Side-chain swaps in a nanobody against UPF0102 protein BN2458_PEG0955

The target is the bacterial UPF0102 protein BN2458_PEG0955: MSREKGTRAEERACVFLQERGFEIIERNFFARYGEIDIIANKDSILHFIEVKSGKNFEPIYNITQNKLEKLQKAIGLYLSTHNITKAYCLDALIIKGEEIEFLENITLC

The starting nanobody, numbered sequentially along its chain, is: QLQLVESGGGLVQAGGSMRLSCAASRNIENYDVGWHRQAPGKQRELVAKIWYDLTFYADSVKGRFTISRDNTKNTVYLQMNSLKVEDTAVYYCAARELFRRQIYWGQGTQVTVSS

Modelled complex:
């Protein structure tokens, strides 16, 4: 996957989210344990958003336990570093050609 | 299929304490588990949740309520201290495996705080 395709997918995701009332706070948060593609706010809820695009044949719901643990640790680091005490949730945004599938609030919110 | 059974609700005087339990029919270690409540005439609201070691509490309960889990018993607890009349509600346990649409709910348990 070229970096240009990854950058374009992330940009499409941001436009999609902004059109739906999200405020983009940060992109590509990198931590020792993993990374978070987009961090956004809507209605006083902090959304951590994973973006998937291209020819990824693995369904998002088959995410491994190791990947989940890394994601949880990265989210925890962000929340503690920024002293965040408001509600948060994890979302997934899947780009398949011209279609976008947005799985909002895949953790309880 | 996952079943959740709440217990521990009832009548308590203001300033008192109560512990709710949510027993799951199988292992829920990977699930996001939360307690929601619904007071008469109000919408259901998230009170606390736990995902691995990551917790969240609504502002109205911070410092008074504590969520915890015992994975060996497939059970999640809500310890409620310094209870107030406004904590009166039906409390529901909910669980969802990440990236799955299905949310499993318990039947709810009534908590009534009298002055």
């Amino acid at each position: 996957m070229s970096r240009e395709k990854g950058t374009r997918a992330e940009e499409r995701a941001c436009v999609f989210l902004q059109e739906r009332g999200f405020e983009i706070i940060e992109r590509n948060f990198f931590a020792r344990y993993g990374e978070i593609d987009i961090i956004a706010n809507k209605d006083s809820i902090l959304h951590f958003i994973e973006v998937k695009s291209g020819k990824n044949f693995e369904p998002i719901y088959n995410i491994t336990q190791n990947k989940l643990e890394k994601l949880q640790k990265a989210i925890g680091l962000y929340l503690s570093t920024h002293n965040i005490t408001k509600a948060y949730c994890l979302d997934a945004l899947i780009i398949k050609g011209e279609e976008i599938e947005f799985l909002e609030n895949i953790t309880l919110c | 299929q996952l079943q959740l059974v709440e217990s521990g609700g009832g009548l308590v005087q203001a300033g008192g304490s109560m512990r709710l339990s949510c027993a799951a029919s199988r292992n829920i270690e990977n699930y996001d588990v939360g307690w929601h409540r619904q007071a008469p005439g109000k919408q259901r609201e998230l009170v606390a949740k736990i995902w691995y070691d990551l917790t969240f509490y609504a502002d109205s309960v911070k410092g008074r309520f504590t969520i915890s889990r015992d994975n060996t018993k497939n059970t999640v607890y809500l310890q409620m201290n310094s209870l107030k009349v406004e904590d009166t509600a039906v409390y529901y346990c909910a669980a969802r495996e990440l990236f799955r649409r299905q949310i499993y709910w318990g039947q709810g348990t009534q908590v009534t705080v009298s002055s």

Every structure and every change in binding described here is computed, not measured.

1. What do D32Y and F99Y do to binding, given that D32 in the binder's CDR1 touches target T107 and hydrogen-bonds to the L108 backbone, while F99 in CDR3 lies among target I60, Y61, I63, L90, A92 and I106? The pair is predicted to weaken binding greatly. The variant has no reliable placement on the target. A hydroxyl may be costly in the greasy surroundings of F99, or a ring too bulky at position 32.

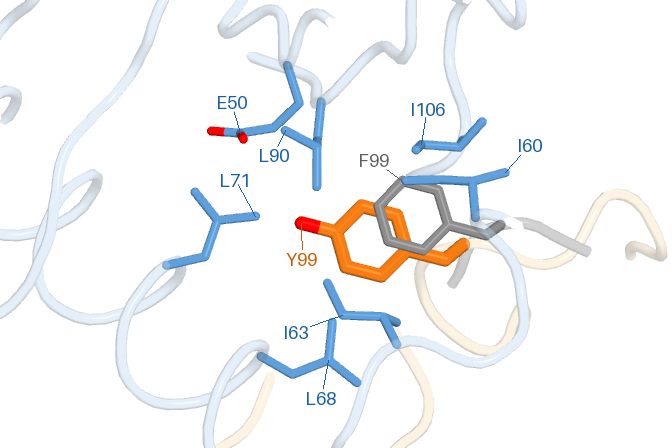
F99Y overlaid on the earlier pose, with the old side chain gray, the new one orange and target residues, including I63, L90 and I106, blue. Dashes in these pictures mark polar contacts in a single prediction; the text follows the consensus of the predictions, so the two can differ.

2. K49 in CDR2 hydrogen-bonds to the backbones of target Y88 and L108, so what follows from K49F, together with F99W in the hydrophobic cluster? Predicted binding is far weaker, and the starting design remains the incumbent. No trustworthy complex emerges. Phenylalanine cannot make lysine's hydrogen bonds, and tryptophan may crowd its neighbors, so either swap could be responsible.

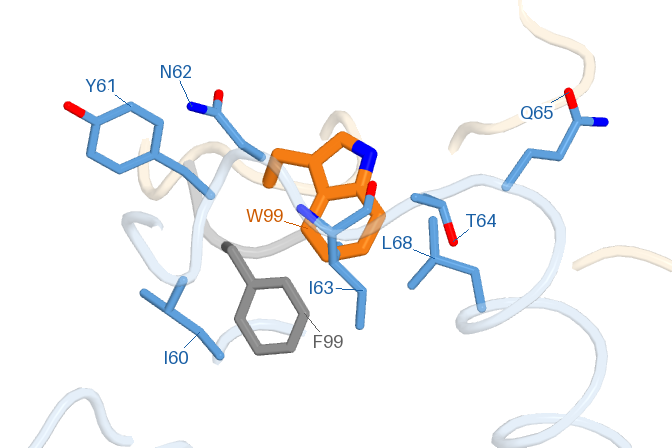
F99W overlaid on the earlier pose, near target I60, Y61 and I63.

3. How do F56Y and R100K fare, where F56 in CDR2 rests against target K86 and A87, and R100 in CDR3 against target Y61? They are predicted to strengthen binding, and both are carried forward. Y56 adds target Y88, K100 keeps target Y61, and binder L54 gains target G76. Slightly more extensive CDR2 packing may explain the gain, though neither swap is tested alone.

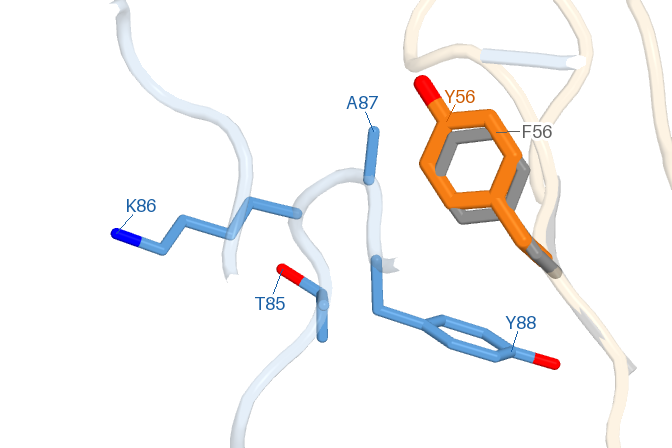
F56Y beside target K86, A87 and Y88.

4. With E29 in CDR1 making no lasting contact and L98 in CDR3 touching target L68, what is the effect of E29K and L98I? Modelled binding strengthens, making this variant the incumbent. K29 reaches target Q65, and I98 touches target L90 as well as L68. Binder N30 also gains target L68, F99 gains target E50, and K100 hydrogen-bonds to the backbone of target Y61. The pair may seat both loops more closely.

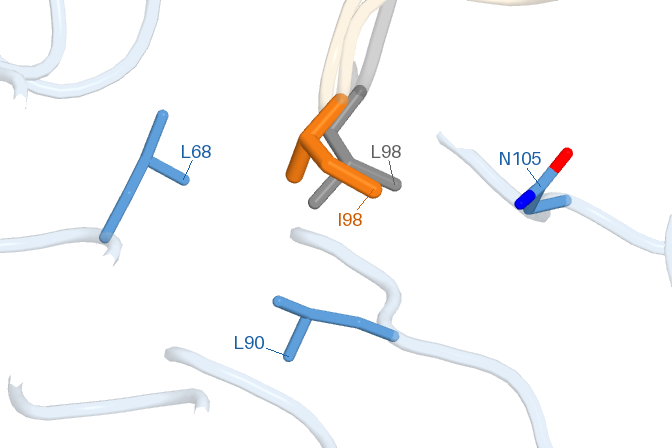
L98I among target L68, L90 and N105.

5. What about W51F and R96K, when W51 in CDR2 covers target L71, Q72, I75 and L90, and R96 in CDR3 hydrogen-bonds to target N105 and the E104 backbone? Predicted binding is about the same, so the incumbent stays. F51 touches target L68, Q72 and L90. K96 keeps the bond to target N105, loses E104 and picks up L108. Each swap preserves the side chain's character, and the exchanges plausibly balance.

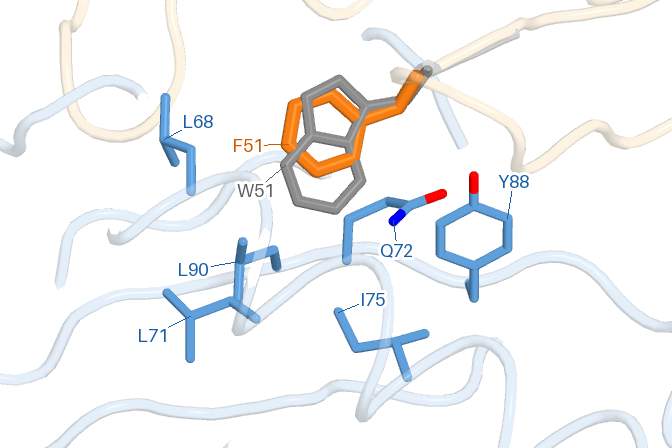
W51F near target L68, Q72, I75 and L90.

6. Binder D32 now hydrogen-bonds to target N105 and touches L108, while R101 in CDR3 forms a salt bridge with target E101 and leans on L103; how do D32Y and R101K perform? The swaps are predicted to weaken binding and are dropped. Y32 keeps only target L108, K101 merely grazes target L103, and binder K49 loses its packing against target Y88. The missing hydrogen bond and salt bridge probably outweigh new backbone bonds elsewhere.

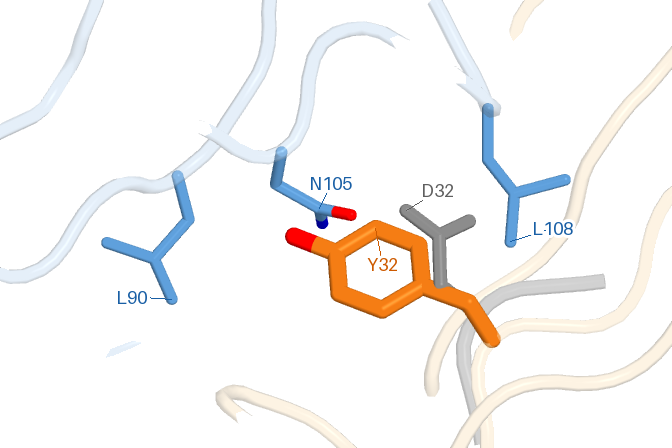
D32Y beside target L90, N105 and L108.

7. What happens with W51L and L54S in CDR2, where W51 spans target L71, Q72, I75 and L90, and L54 meets target Q72, I75, G76 and Y88? Computed binding weakens sharply, and neither swap is kept. The model cannot place the variant with confidence. Serine may be too small and polar to cover target I75 and Y88, but this comparison cannot separate the two swaps.

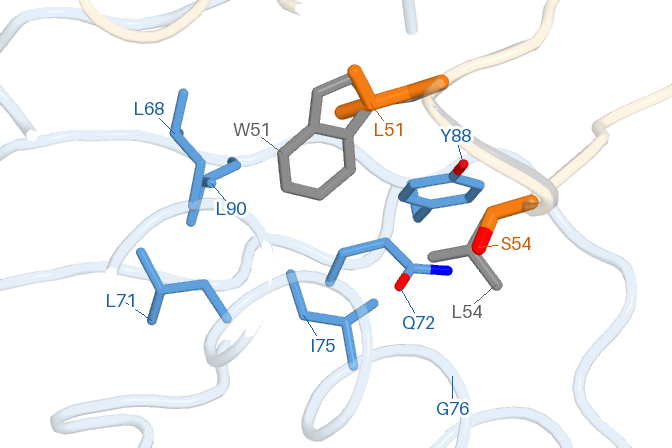
W51L and L54S overlaid on the earlier pose, near target Q72, I75 and Y88.

8. How does methionine serve in Y56M and I98M, given that binder Y56 lies against target K86 and A87, and I98 against target L68 and L90? This variant is predicted to bind more weakly than the incumbent, which stays. M56 retains only target A87, M98 adds target T107, and framework K62 loses a hydrogen bond to target T85. Flexible chains may pack less snugly than the ring and branched chain they replace.

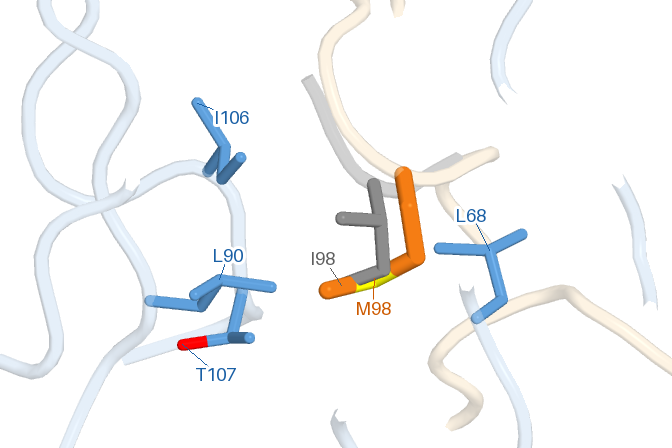
I98M among target L68, L90 and T107.

9. What results from Y52H and L54I, with Y52 in CDR2 lying along target helix residues L68, E69 and Q72, and L54 touching target Q72, I75, G76 and Y88? A large weakening of binding is predicted, and the pair is discarded. H52 holds only target Q72, and binder K100 loses its bond to target Y61. Reduced helix coverage is a likely cause. I54 keeps leucine's partners, although its different branching could also carry a cost.

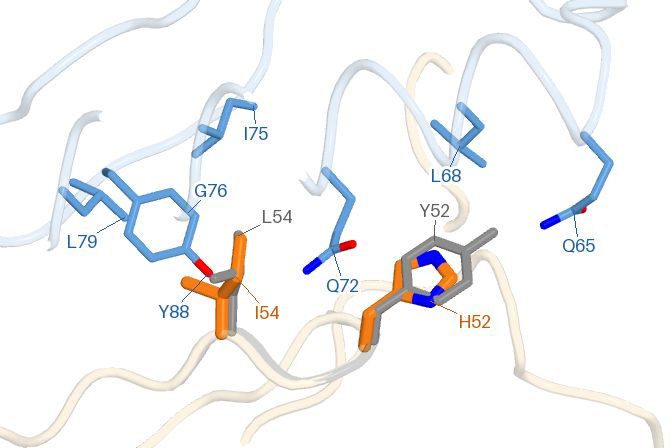
Y52H and L54I near target L68, Q72, I75 and Y88.

10. What do W51L and I103T bring, where binder W51 contacts target L71, Q72, I75 and L90, and I103 in CDR3 contacts target T107? Together they are predicted to strengthen binding, and the variant becomes the incumbent. L51 touches only target L68, while T103 keeps target T107. Binder N30, Y52 and K62 gain hydrogen bonds to the backbones of target I63, Q65 and T85, respectively, so smaller side chains may let the binder settle differently. Leucine's acceptability here points suspicion at L54S in variant 7.

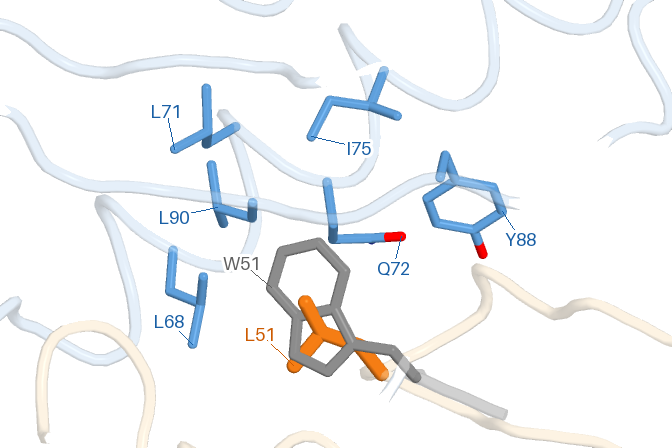
W51L near target L68, Q72, I75 and L90.

11. How do D32L and L54N turn out, when binder D32 hydrogen-bonds to target N105, and L54 rests on target Q72, I75 and Y88 while bonding to Q72 through its own backbone? Binding is expected to weaken greatly, leaving the incumbent in place. There is no dependable structure to inspect. Leucine cannot replace aspartate's polar bonding, and asparagine probably suits the hydrophobic patch poorly.

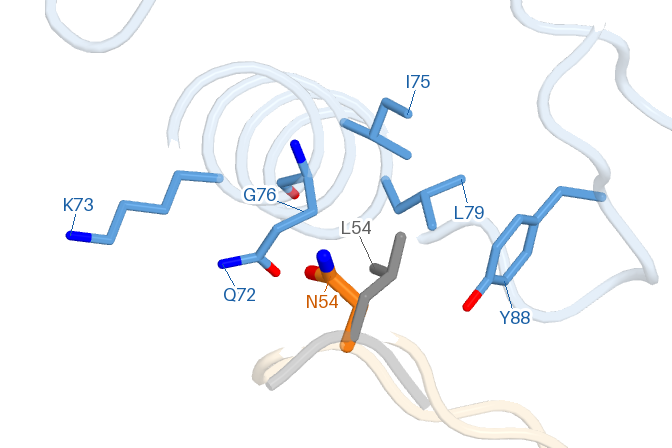
L54N overlaid on the earlier pose, near target Q72, I75 and Y88.

12. In CDR2, D53 only brushes target Q72, whereas Y56 lies across target K86, A87 and Y88; what comes of D53E and Y56K? The prediction is much weaker binding, and both swaps are set aside. The variant's position is uncertain. Lysine removes a flat ring and may be repelled by target K86, though E53 could contribute too.

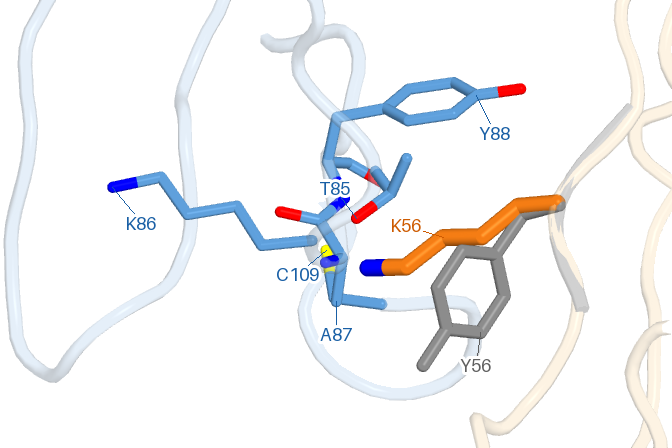
Y56K overlaid on the earlier pose, beside target K86, A87 and Y88.

13. What is the outcome of L54I with F99Y, given binder L54 against target Q72, I75 and Y88, and F99 now among target E50, I63, L90, D91 and A92? The combination is predicted to weaken binding severely and is not kept. No convincing arrangement is found. Both swaps appear in earlier steep losses, which suggests exacting sites, but neither is isolated.

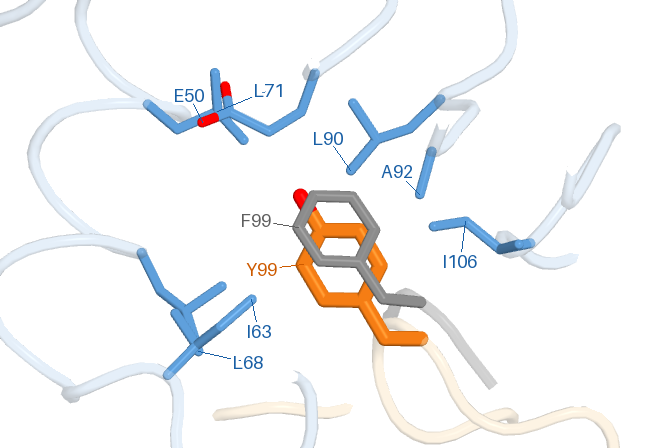
F99Y among target E50, I63, L90 and A92.

14. How does CDR3 respond to A94F and I98Y, where A94 scarcely reaches target L108 and I98 sits among target I63, L68 and L90? Modelled binding is far weaker, so the incumbent holds. The new contacts cannot be read reliably. Both swaps add a ring, and crowding is a reasonable guess.

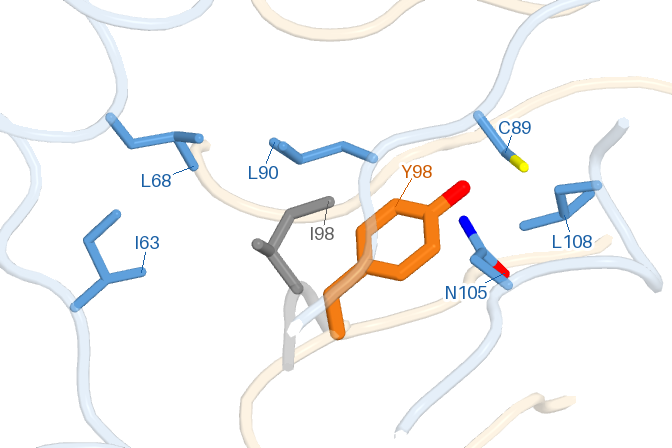
I98Y overlaid on the earlier pose, near target I63, L68 and L90.

15. With binder K29 touching target Q65, and Y56 touching target K86, A87 and Y88, what do K29L and Y56H do? They leave predicted binding essentially unchanged and are not adopted. Both positions keep their partners, although binder K62 loses a hydrogen bond to target T85. Position 29 apparently needs no charge, and histidine's ring seems able to stand in for tyrosine's.

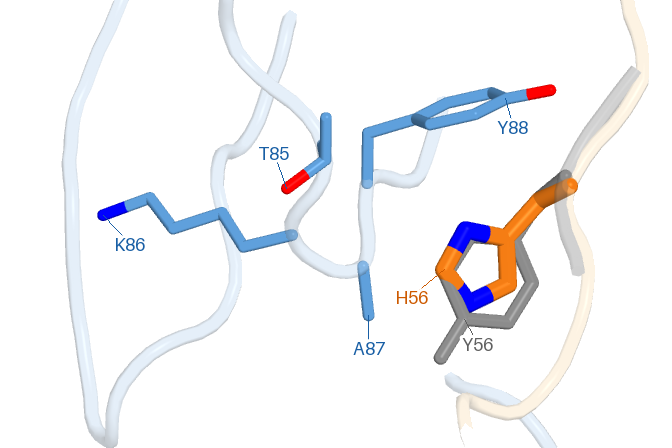
Y56H beside target K86, A87 and Y88.

16. What follows from L54T and Y56F, where binder L54 covers target Q72, I75 and Y88, and Y56 covers target K86, A87 and Y88? These swaps are predicted to weaken binding greatly, and the incumbent stays. The variant lacks a well-defined binding geometry. Since the starting design accommodates F56, the shorter, more polar T54 is the likelier cause.

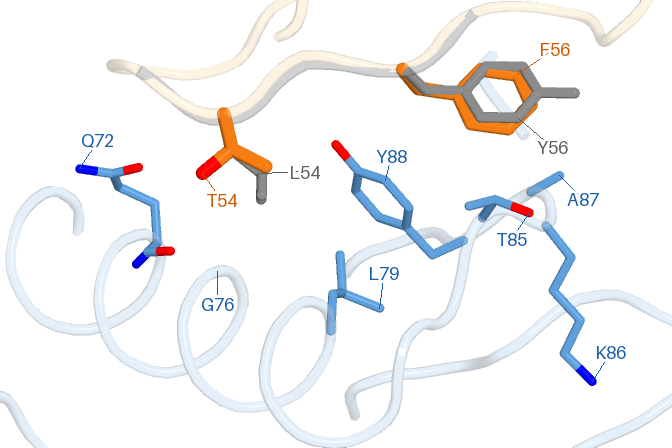
L54T and Y56F overlaid on the earlier pose, near target Q72, K86 and Y88.

The best design is variant 10, which carries E29K, W51L, F56Y, L98I, R100K and I103T. It is predicted to bind far more strongly than the starting nanobody, with moderate confidence in its modelled interface.

Its sequence is: QLQLVESGGGLVQAGGSMRLSCAASRNIKNYDVGWHRQAPGKQRELVAKILYDLTYYADSVKGRFTISRDNTKNTVYLQMNSLKVEDTAVYYCAAREIFKRQTYWGQGTQVTVSS

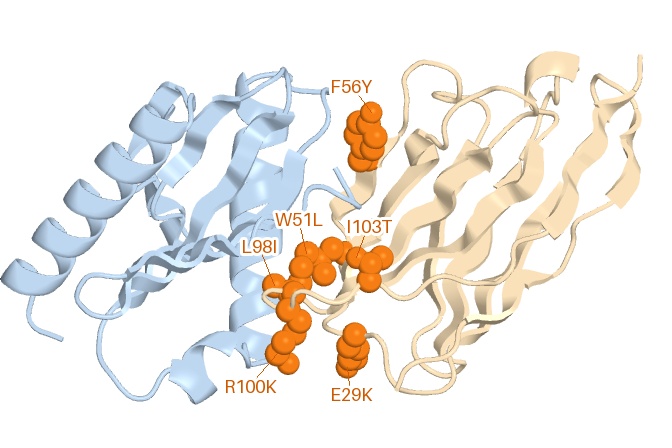
The final complex, with the target pale blue, the binder pale orange and side chains that differ from the start as orange spheres.

Against this target, the predictions favor closely fitted hydrophobic side chains surrounded by hydrogen bonds. Because the swaps come in pairs, preferences at single positions are inferences. In CDR3, isoleucine at 98 and phenylalanine at 99 suit the patch around target I63 and L90. In CDR2, tyrosine at 52 and leucine at 54 suit the target helix, and a ring at 56 suits target K86 to Y88. Leucine suffices at binder position 51, at least alongside T103.

The favored polar links join binder D32 and R96 to target N105, binder K49 to the backbones of target Y88 and L108, and binder R101 to target E101. The predictions disfavor variants that put hydrophobic or aromatic residues at binder positions 32 or 49, add bulk at 94, 98 or 99, or remove the ring at 56. Every variant that replaces binder L54, even with isoleucine, is predicted to bind far more weakly.